# Changing a nanobody against a Singulisphaera carboxypeptidase regulatory-like domain-containing protein

Target sequence: MRRYPAFAGALLLPLFTCSCGNGAPRDAAVYPVSGQVVVDGKPAQGVVVRFHLLNQYRDPDVPPPSARTDSSGRFQLKTEAGEPGAPAGQYVATFLWPAAVGGRDRLANAFAEPEESGFVALVEDKAVELPPFVLRMNRKR

Starting nanobody (VHH): EVQLVESGGGLVQTGDSLRLSCAASGSISSFFYTAWFRQAPGKQRELVARVFLDGGITYADFAKVRFTISRDTAKQTVYLQMSSLRPEDTAVYYCAVRYQGEYYWGQGTQVTVSS

The two are predicted to dock like this:
């Protein structure tokens, strides 16, 4: 049973070990990730930010780390399990900005899907403050 | 700013092959994706193929068998190899890049396939 990080007790337990679900629990260390969302030159509050692993977003079976921007447009990611941050890796960032509870995306879905967002972010094995994500509303083409 | 220049279009006969080229003014390995679109007279612009940053490729259904997208990162060039061309492939072909939340387009190259 490995709900708790049970490194302790096993001389034989050398590494970070957290085993869940589908796939491949590994060194599941997470690193703090923060950033800012700016829309049309202004910090945007209430934007839902999701980080999809670059090599897995076409076959997603793991909920992505996510956050919601504050009144300064800033965010700090959390994993689905609530851990602050994200594992090291390359990510596609997506953005949804609901007009109201259950409302339409104010960004007209321009950045909502991983295959079309156009934003990539790197999370290394350390805390990171990412450069601002600069979005423009109603951009066609 | 990303600038794109297409070349390789022209007039060919049914059954011929053509290779289109798109030279980019930046590092194509840093673009989220690079793609070919086409627009036939009186129709909307449509995706032909795209290659993502991680090397993944998407083809439109009409292109899956007859067309191949590729890139040469040393030359900052993206290619579209077209085989078994048909009159319905007649269109202006556009190179496009998705980068940092924006689209960048070339001026297009005409491909005309005669019967």
């Amino acid at each position: 049973m490995r709900r708790y990080p049970a490194f302790a007790g096993a001389l034989l337990l050398p590494l970070f070990t957290c085993s869940c679900g589908n796939g491949a629990p590994r060194d599941a260390a997470v690193y703090p990730v923060s950033g800012q969302v700016v829309v049309d030159g202004k910090p945007a509050q209430g934007v839902v930010v999701r980080f999809h692993l670059l090599n897995q977003y076409r076959d997603p079976d793991v909920p992505p780390p996510s956050a919601r921007t504050d009144s300064s447009g800033r965010f700090q990611l959390k994993t689905e399990a609530g851990e602050p941050g994200a594992p090291a890796g390359q990510y596609v960032a997506t953005f949804l900005w609901p007009a109201a509870v259950g409302g339409r995306d104010r960004l007209a879905n321009a950045f909502a899907e991983p295959e079309e967002s156009g934003f990539v972010a790197l999370v290394e094995d350390k805390a990171v403050e990412l450069p601002p994500f600069v979005l423009r509303m109603n951009r066609k083409r | 700013e990303v600038q794109l220049v297409e070349s390789g279009g022209g007039l060919v006969q049914t059954g011929d092959s053509l290779r289109l080229s798109c030279a980019a003014s930046g590092s194509i390995s840093s673009f989220f994706y690079t793609a070919w679109f086409r627009q036939a007279p009186g129709k909307q612009r449509e995706l032909v193929a795209r290659v993502f940053l991680d090397g993944g490729i998407t083809y439109a259904d009409f292109a899956k068998v007859r067309f191949t997208i590729s890139r040469d990162t040393a030359k900052q060039t993206v290619y579209l190899q077209m085989s078994s061309l048909r009159p319905e492939d007649t269109a202006v072909y556009y190179c496009a890049v998705r980068y940092q939340g924006e689209y960048y387009w070339g001026q297009g190259t005409q491909v005309t396939v005669s019967s």

The site on this Singulisphaera protein is mostly loops. It includes target residues L54, Y57 and R58, then F111 and the acidic stretch from P114 to G118, and a basic tail carrying R136, R139, K140 and R141. Strands contribute the hydrophobic V92, F119 and V120.

All structures and binding effects here are computed, not measured. Each trial changes the best design so far, called the reference, and is compared with it. Numbering runs sequentially along each chain, without an antibody scheme.

## Trial 1: G56→V

Within the binder, G56→V increases predicted affinity for the target. The starting design cannot be placed reliably, whereas the variant settles with V56, in CDR2, against target R58. Valine probably gives the hydrocarbon part of that arginine a surface that glycine cannot supply. This becomes the reference.

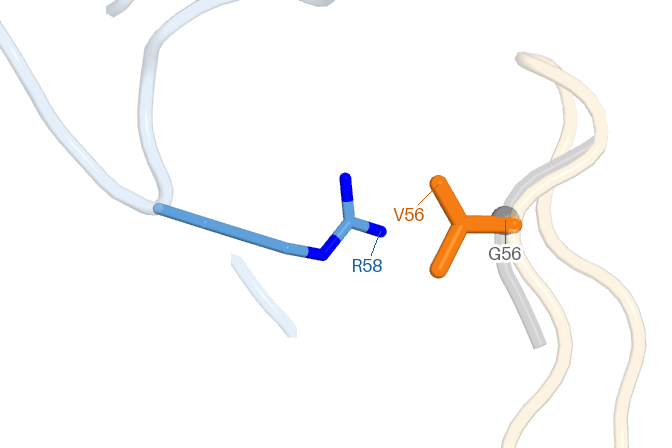
G56→V beside target R58, with the old residue in gray, the new in orange and the target's residues in blue. In every panel, a dashed line is a polar contact in that particular model; only those that persist from model to model count as bonds in the text.

## Trial 2: Y103→H

For binding to the target, Y103→H is predicted to be harmful. This CDR3 tyrosine hydrogen-bonds to target E116, and with histidine the complex becomes uncertain. The shorter side chain may not reach the glutamate. Y103 stays.

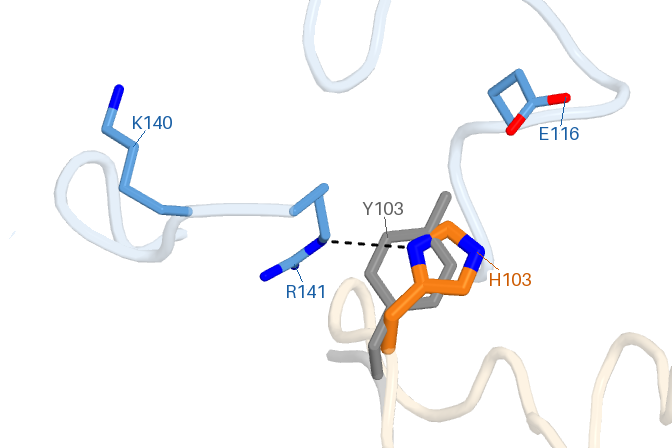
Y103→H with target E116, K140 and R141.

## Trial 3: F52→V

If we introduce F52→V, we expect much looser binding. F52, in CDR2, rests against target E115, while the variant finds no dependable binding mode. Valine is also hydrophobic, but probably too small to replace the ring's broad face. We keep F52.

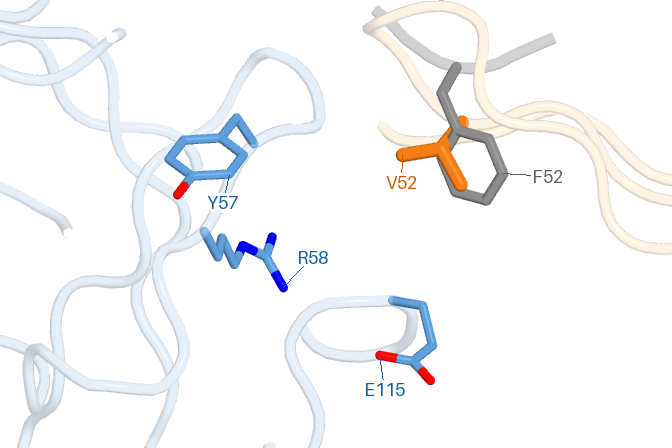
F52→V with target Y57, R58 and E115.

## Trial 4: Y99→K

The Y99→K change in CDR3 decreases predicted affinity and is dropped. Tyrosine only grazes target G118, yet lysine leaves the binder's placement in doubt. So faint a contact does not explain the loss.

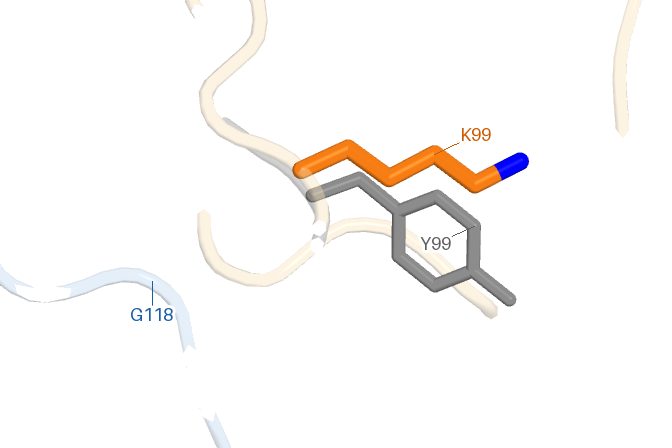
Y99→K beside target G118.

## Trial 5: Y33→L

For modelled binding, Y33→L is very harmful. The CDR1 tyrosine hydrogen-bonds to target E116, which a leucine side chain cannot do, and no convincing complex emerges. This reference may depend on that bond, and it keeps Y33.

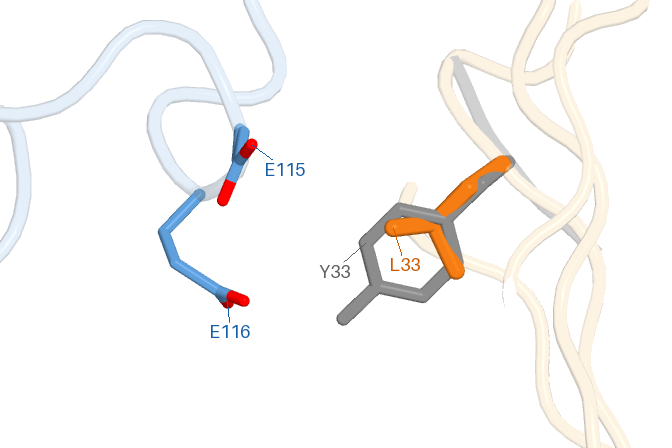
Y33→L with target E115 and E116.

## Trial 6: R98→L

With R98→L, the prediction is much tighter binding. The CDR3 arginine hydrogen-bonds to the backbone of target E116 and S117; leucine instead nestles against E116 and G118.

The surroundings shift too. Target R139 gains a hydrogen bond from the backbone of binder G101 and contact with binder Y103. Binder Y33 loses its bond to E116, and binder R50 comes near the similarly positive target R141. A compact, neutral side chain may let CDR3 seat better beside the basic tail, outweighing the lost bonds. This is the new reference.

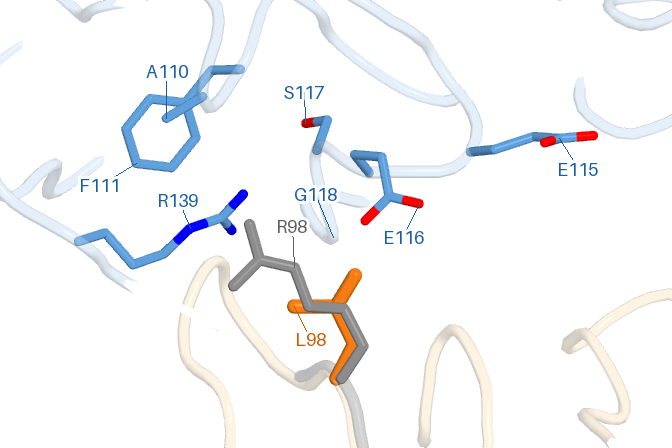
R98→L among target residues including E116, S117, G118 and R139.

## Trial 7: R50→M

Within CDR2, R50→M sharply decreases computed affinity and leaves no reliable complex. R50 lies near target R141, so repulsion alone would suggest the opposite result. Target E115 and E116 are also nearby, however, and attraction to them may matter more. R50 stays.

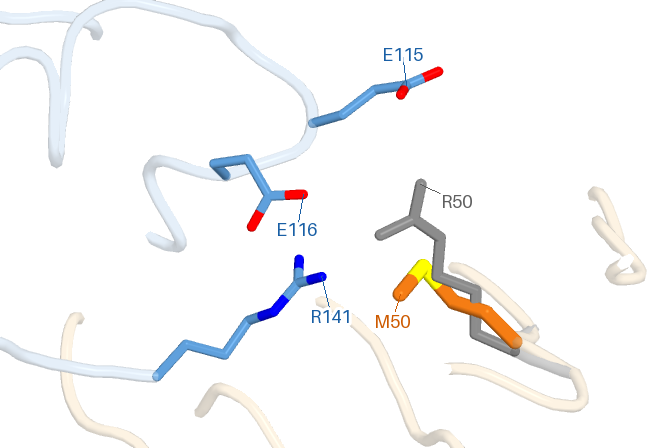
R50→M laid onto the reference pose, with target E115, E116 and R141.

## Trial 8: G101→W

G101→W is predicted to do great harm to binding. The backbone of this CDR3 glycine hydrogen-bonds to target R139 and to the backbone of target G118. With tryptophan the binder has no clear placement, plausibly because such a close approach leaves no room for a large ring. We keep glycine.

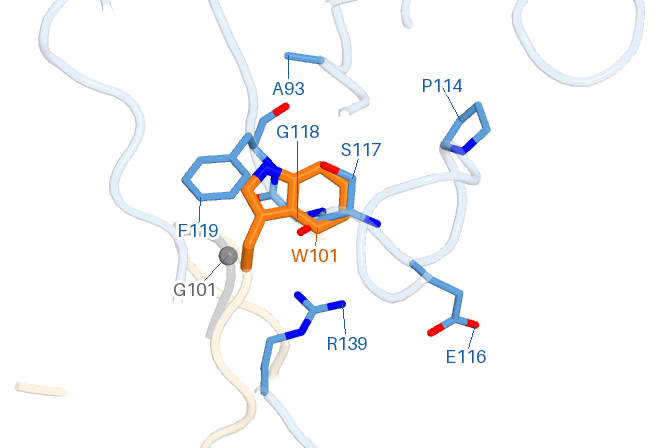
G101→W laid onto the reference pose, with target residues including G118, F119 and R139.

## Trial 9: Y33→L

If we introduce Y33→L with L98 in place, predicted binding holds about steady. Y33 now only brushes target E115, E116 and R141, and leucine brushes E115 alone. Binder L98 and Y103 lose their interactions with E116, and Y103 its packing against target K140, at little apparent cost.

The contrast with trial 5 probably arises because Y33 has already given up its hydrogen bond. With nothing gained, the reference retains tyrosine.

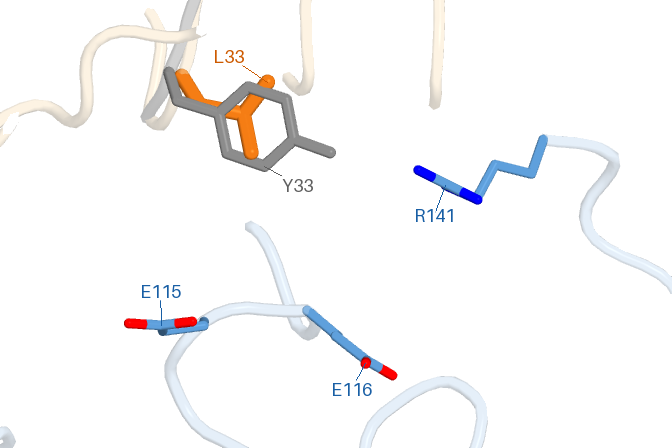
Y33→L with target E115, E116 and R141.

## Trial 10: R50→N

The R50→N change greatly lowers predicted affinity and is discarded. It removes the positive charge near target R141, but the complex again becomes uncertain. Neither polar asparagine nor long, nonpolar methionine replaces arginine, suggesting that charge matters beside the target's glutamates.

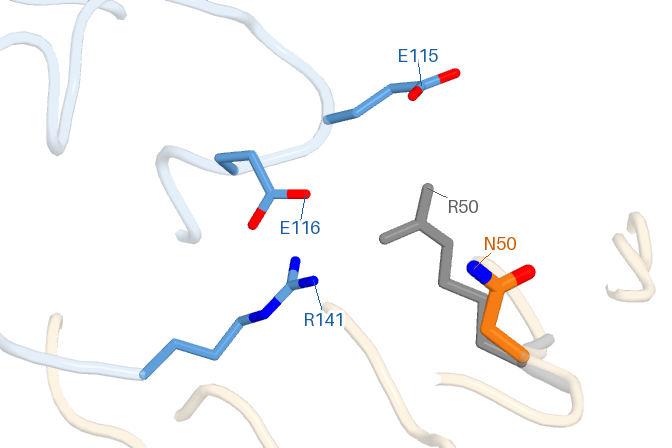
R50→N laid onto the reference pose, with target E115, E116 and R141.

## Trial 11: V56→I

For predicted binding, V56→I is essentially inconsequential. Both branched hydrophobic side chains lie against target R58, so isoleucine's extra carbon seems neither to help nor to crowd. V56 remains.

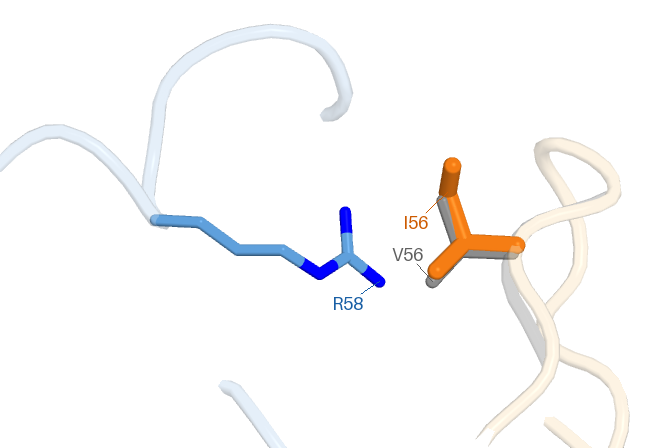
V56→I beside target R58.

## Trial 12: V56→G

If we make the reversion V56→G, we expect looser binding. Glycine hardly reaches target R58. Binder F32 gains contact with target L54, but binder Y103 loses its packing against target K140. Together with trials 1 and 11, this suggests that position 56 benefits from a hydrophobic side chain for R58 to lean on. We keep valine.

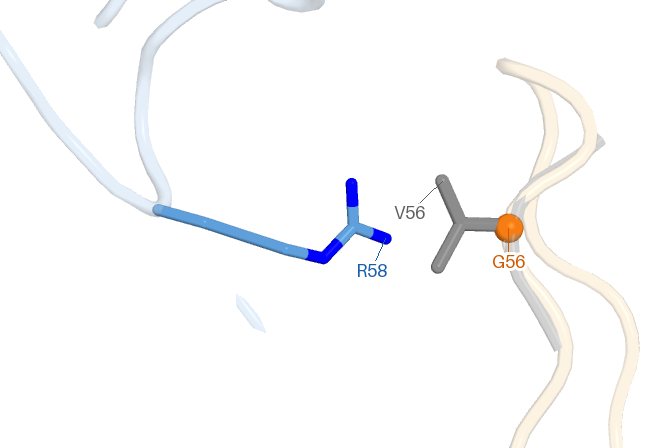
V56→G beside target R58.

## Trial 13: Y103→Q

Within the binder, Y103→Q strongly decreases modelled affinity. Tyrosine hydrogen-bonds to target E116 while lying against R139, K140 and R141; glutamine only skims the last two. Binder G101 also loses its backbone bond to target G118, and binder R50 no longer sits near R141. Polarity without the ring appears insufficient, and Y103 stays.

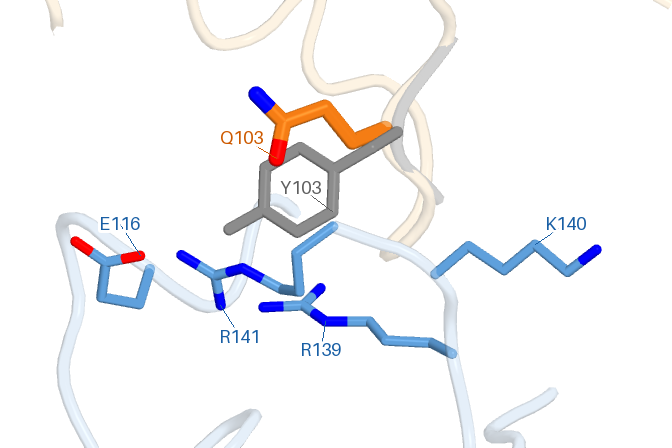
Y103→Q with target E116, R139, K140 and R141.

## Trial 14: Y103→T

For binding, Y103→T is computed to be very harmful. Threonine loses the bond to target E116 and makes only glancing contact with K140 and R141. Binder F52 picks up target R58, while binder R50 and target R141 separate. Like histidine and glutamine, threonine probably lacks tyrosine's combination of reach and flat surface. The reference is unchanged.

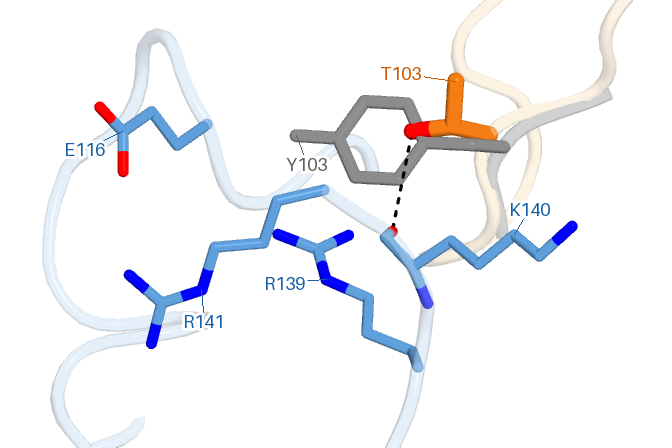
Y103→T with target E116, R139, K140 and R141.

## Trial 15: G101→D

Introducing G101→D gives much looser predicted binding. Where glycine bonds through its backbone to target G118 and R139, aspartate yields no trustworthy complex. An acid might seem suited to the nearby arginine, but even this small side chain may crowd the target or distort the loop. G101 stays.

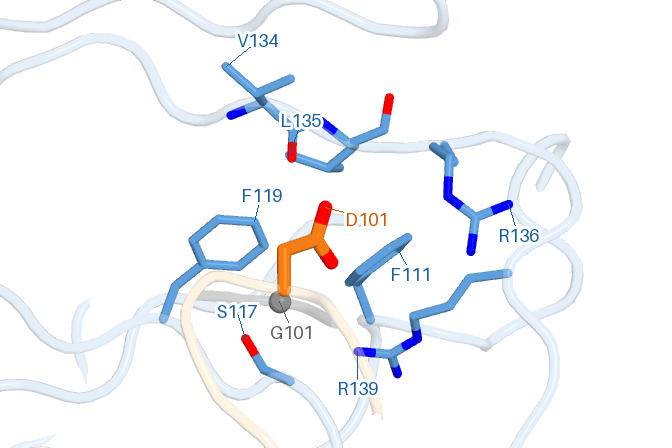
G101→D laid onto the reference pose, with target residues including F119, R136 and R139.

## Trial 16: Y99→H

The Y99→H change increases predicted affinity and joins the reference. Both residues make only marginal contact with target G118, so the contacts do not explain the gain. Since lysine fares worse here in an earlier reference, a compact ring may suit the shape of CDR3, though that is conjecture.

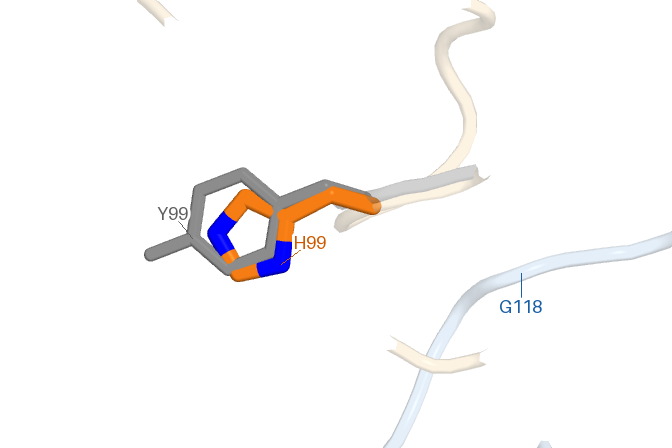
Y99→H beside target G118.

## Trial 17: G101→D

With H99 in place, G101→D is again predicted to be very harmful. Glycine still bonds to target G118 and R139, and the aspartate variant still cannot be placed reliably. The apparent need for glycine survives the nearby change, and we keep it.

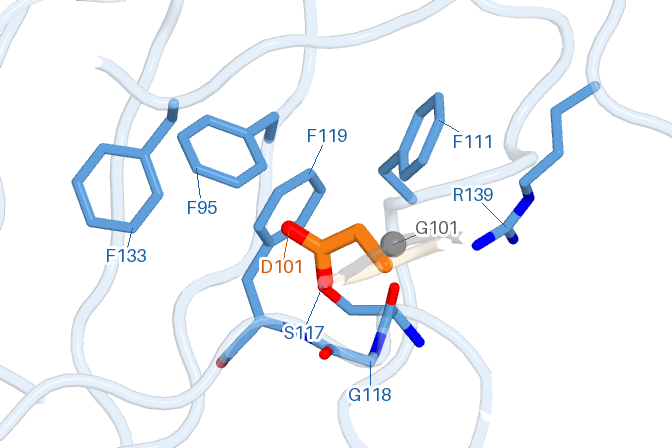
G101→D laid onto the reference pose, with target residues including G118, F119 and R139.

## The resulting design

The best design carries G56→V + R98→L + Y99→H. It is predicted to bind far better than the start, with a confidently modelled interface.

Final sequence: EVQLVESGGGLVQTGDSLRLSCAASGSISSFFYTAWFRQAPGKQRELVARVFLDGVITYADFAKVRFTISRDTAKQTVYLQMSSLRPEDTAVYYCAVLHQGEYYWGQGTQVTVSS

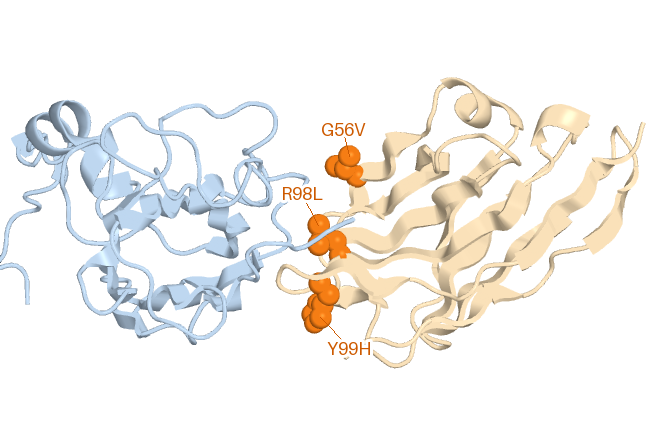
The whole final complex, with the target pale blue, the binder pale orange and the side chains from G56→V + R98→L + Y99→H as orange spheres.

## What this target wants from a binder

The predictions favor a CDR3 that lies close along the target's backbone. Binder Q100 and G101 form backbone hydrogen bonds with target G118, and hydrophobic L98 fits against E116 and G118. Position 103 favors tyrosine, which both bonds to target E116 and covers the basic tail. Histidine is preferred at 99, for unclear reasons.

In CDR2, they favor a positive charge at 50, where arginine forms salt bridges with target E115 and E116 in the final model despite the nearby R141. They also favor an aromatic ring at 52 against E115, and valine or isoleucine at 56 against target R58.

Other modelled contacts go untested. Binder D54 and E102 form salt bridges with target R58 and R136, respectively. Binder F32 covers target V92, P114, E115 and G118, binder L53 meets target L54 and V120, and framework W105 rests on target R141.

The predictions argue against adding a side chain at binder position 101, neutralizing 50, shrinking 52 or 103, placing lysine at 99, or restoring glycine at 56 or arginine at 98. Y33 tolerates leucine only in the reference where it no longer bonds to target E116, so a change is best judged against the contacts of the design at hand.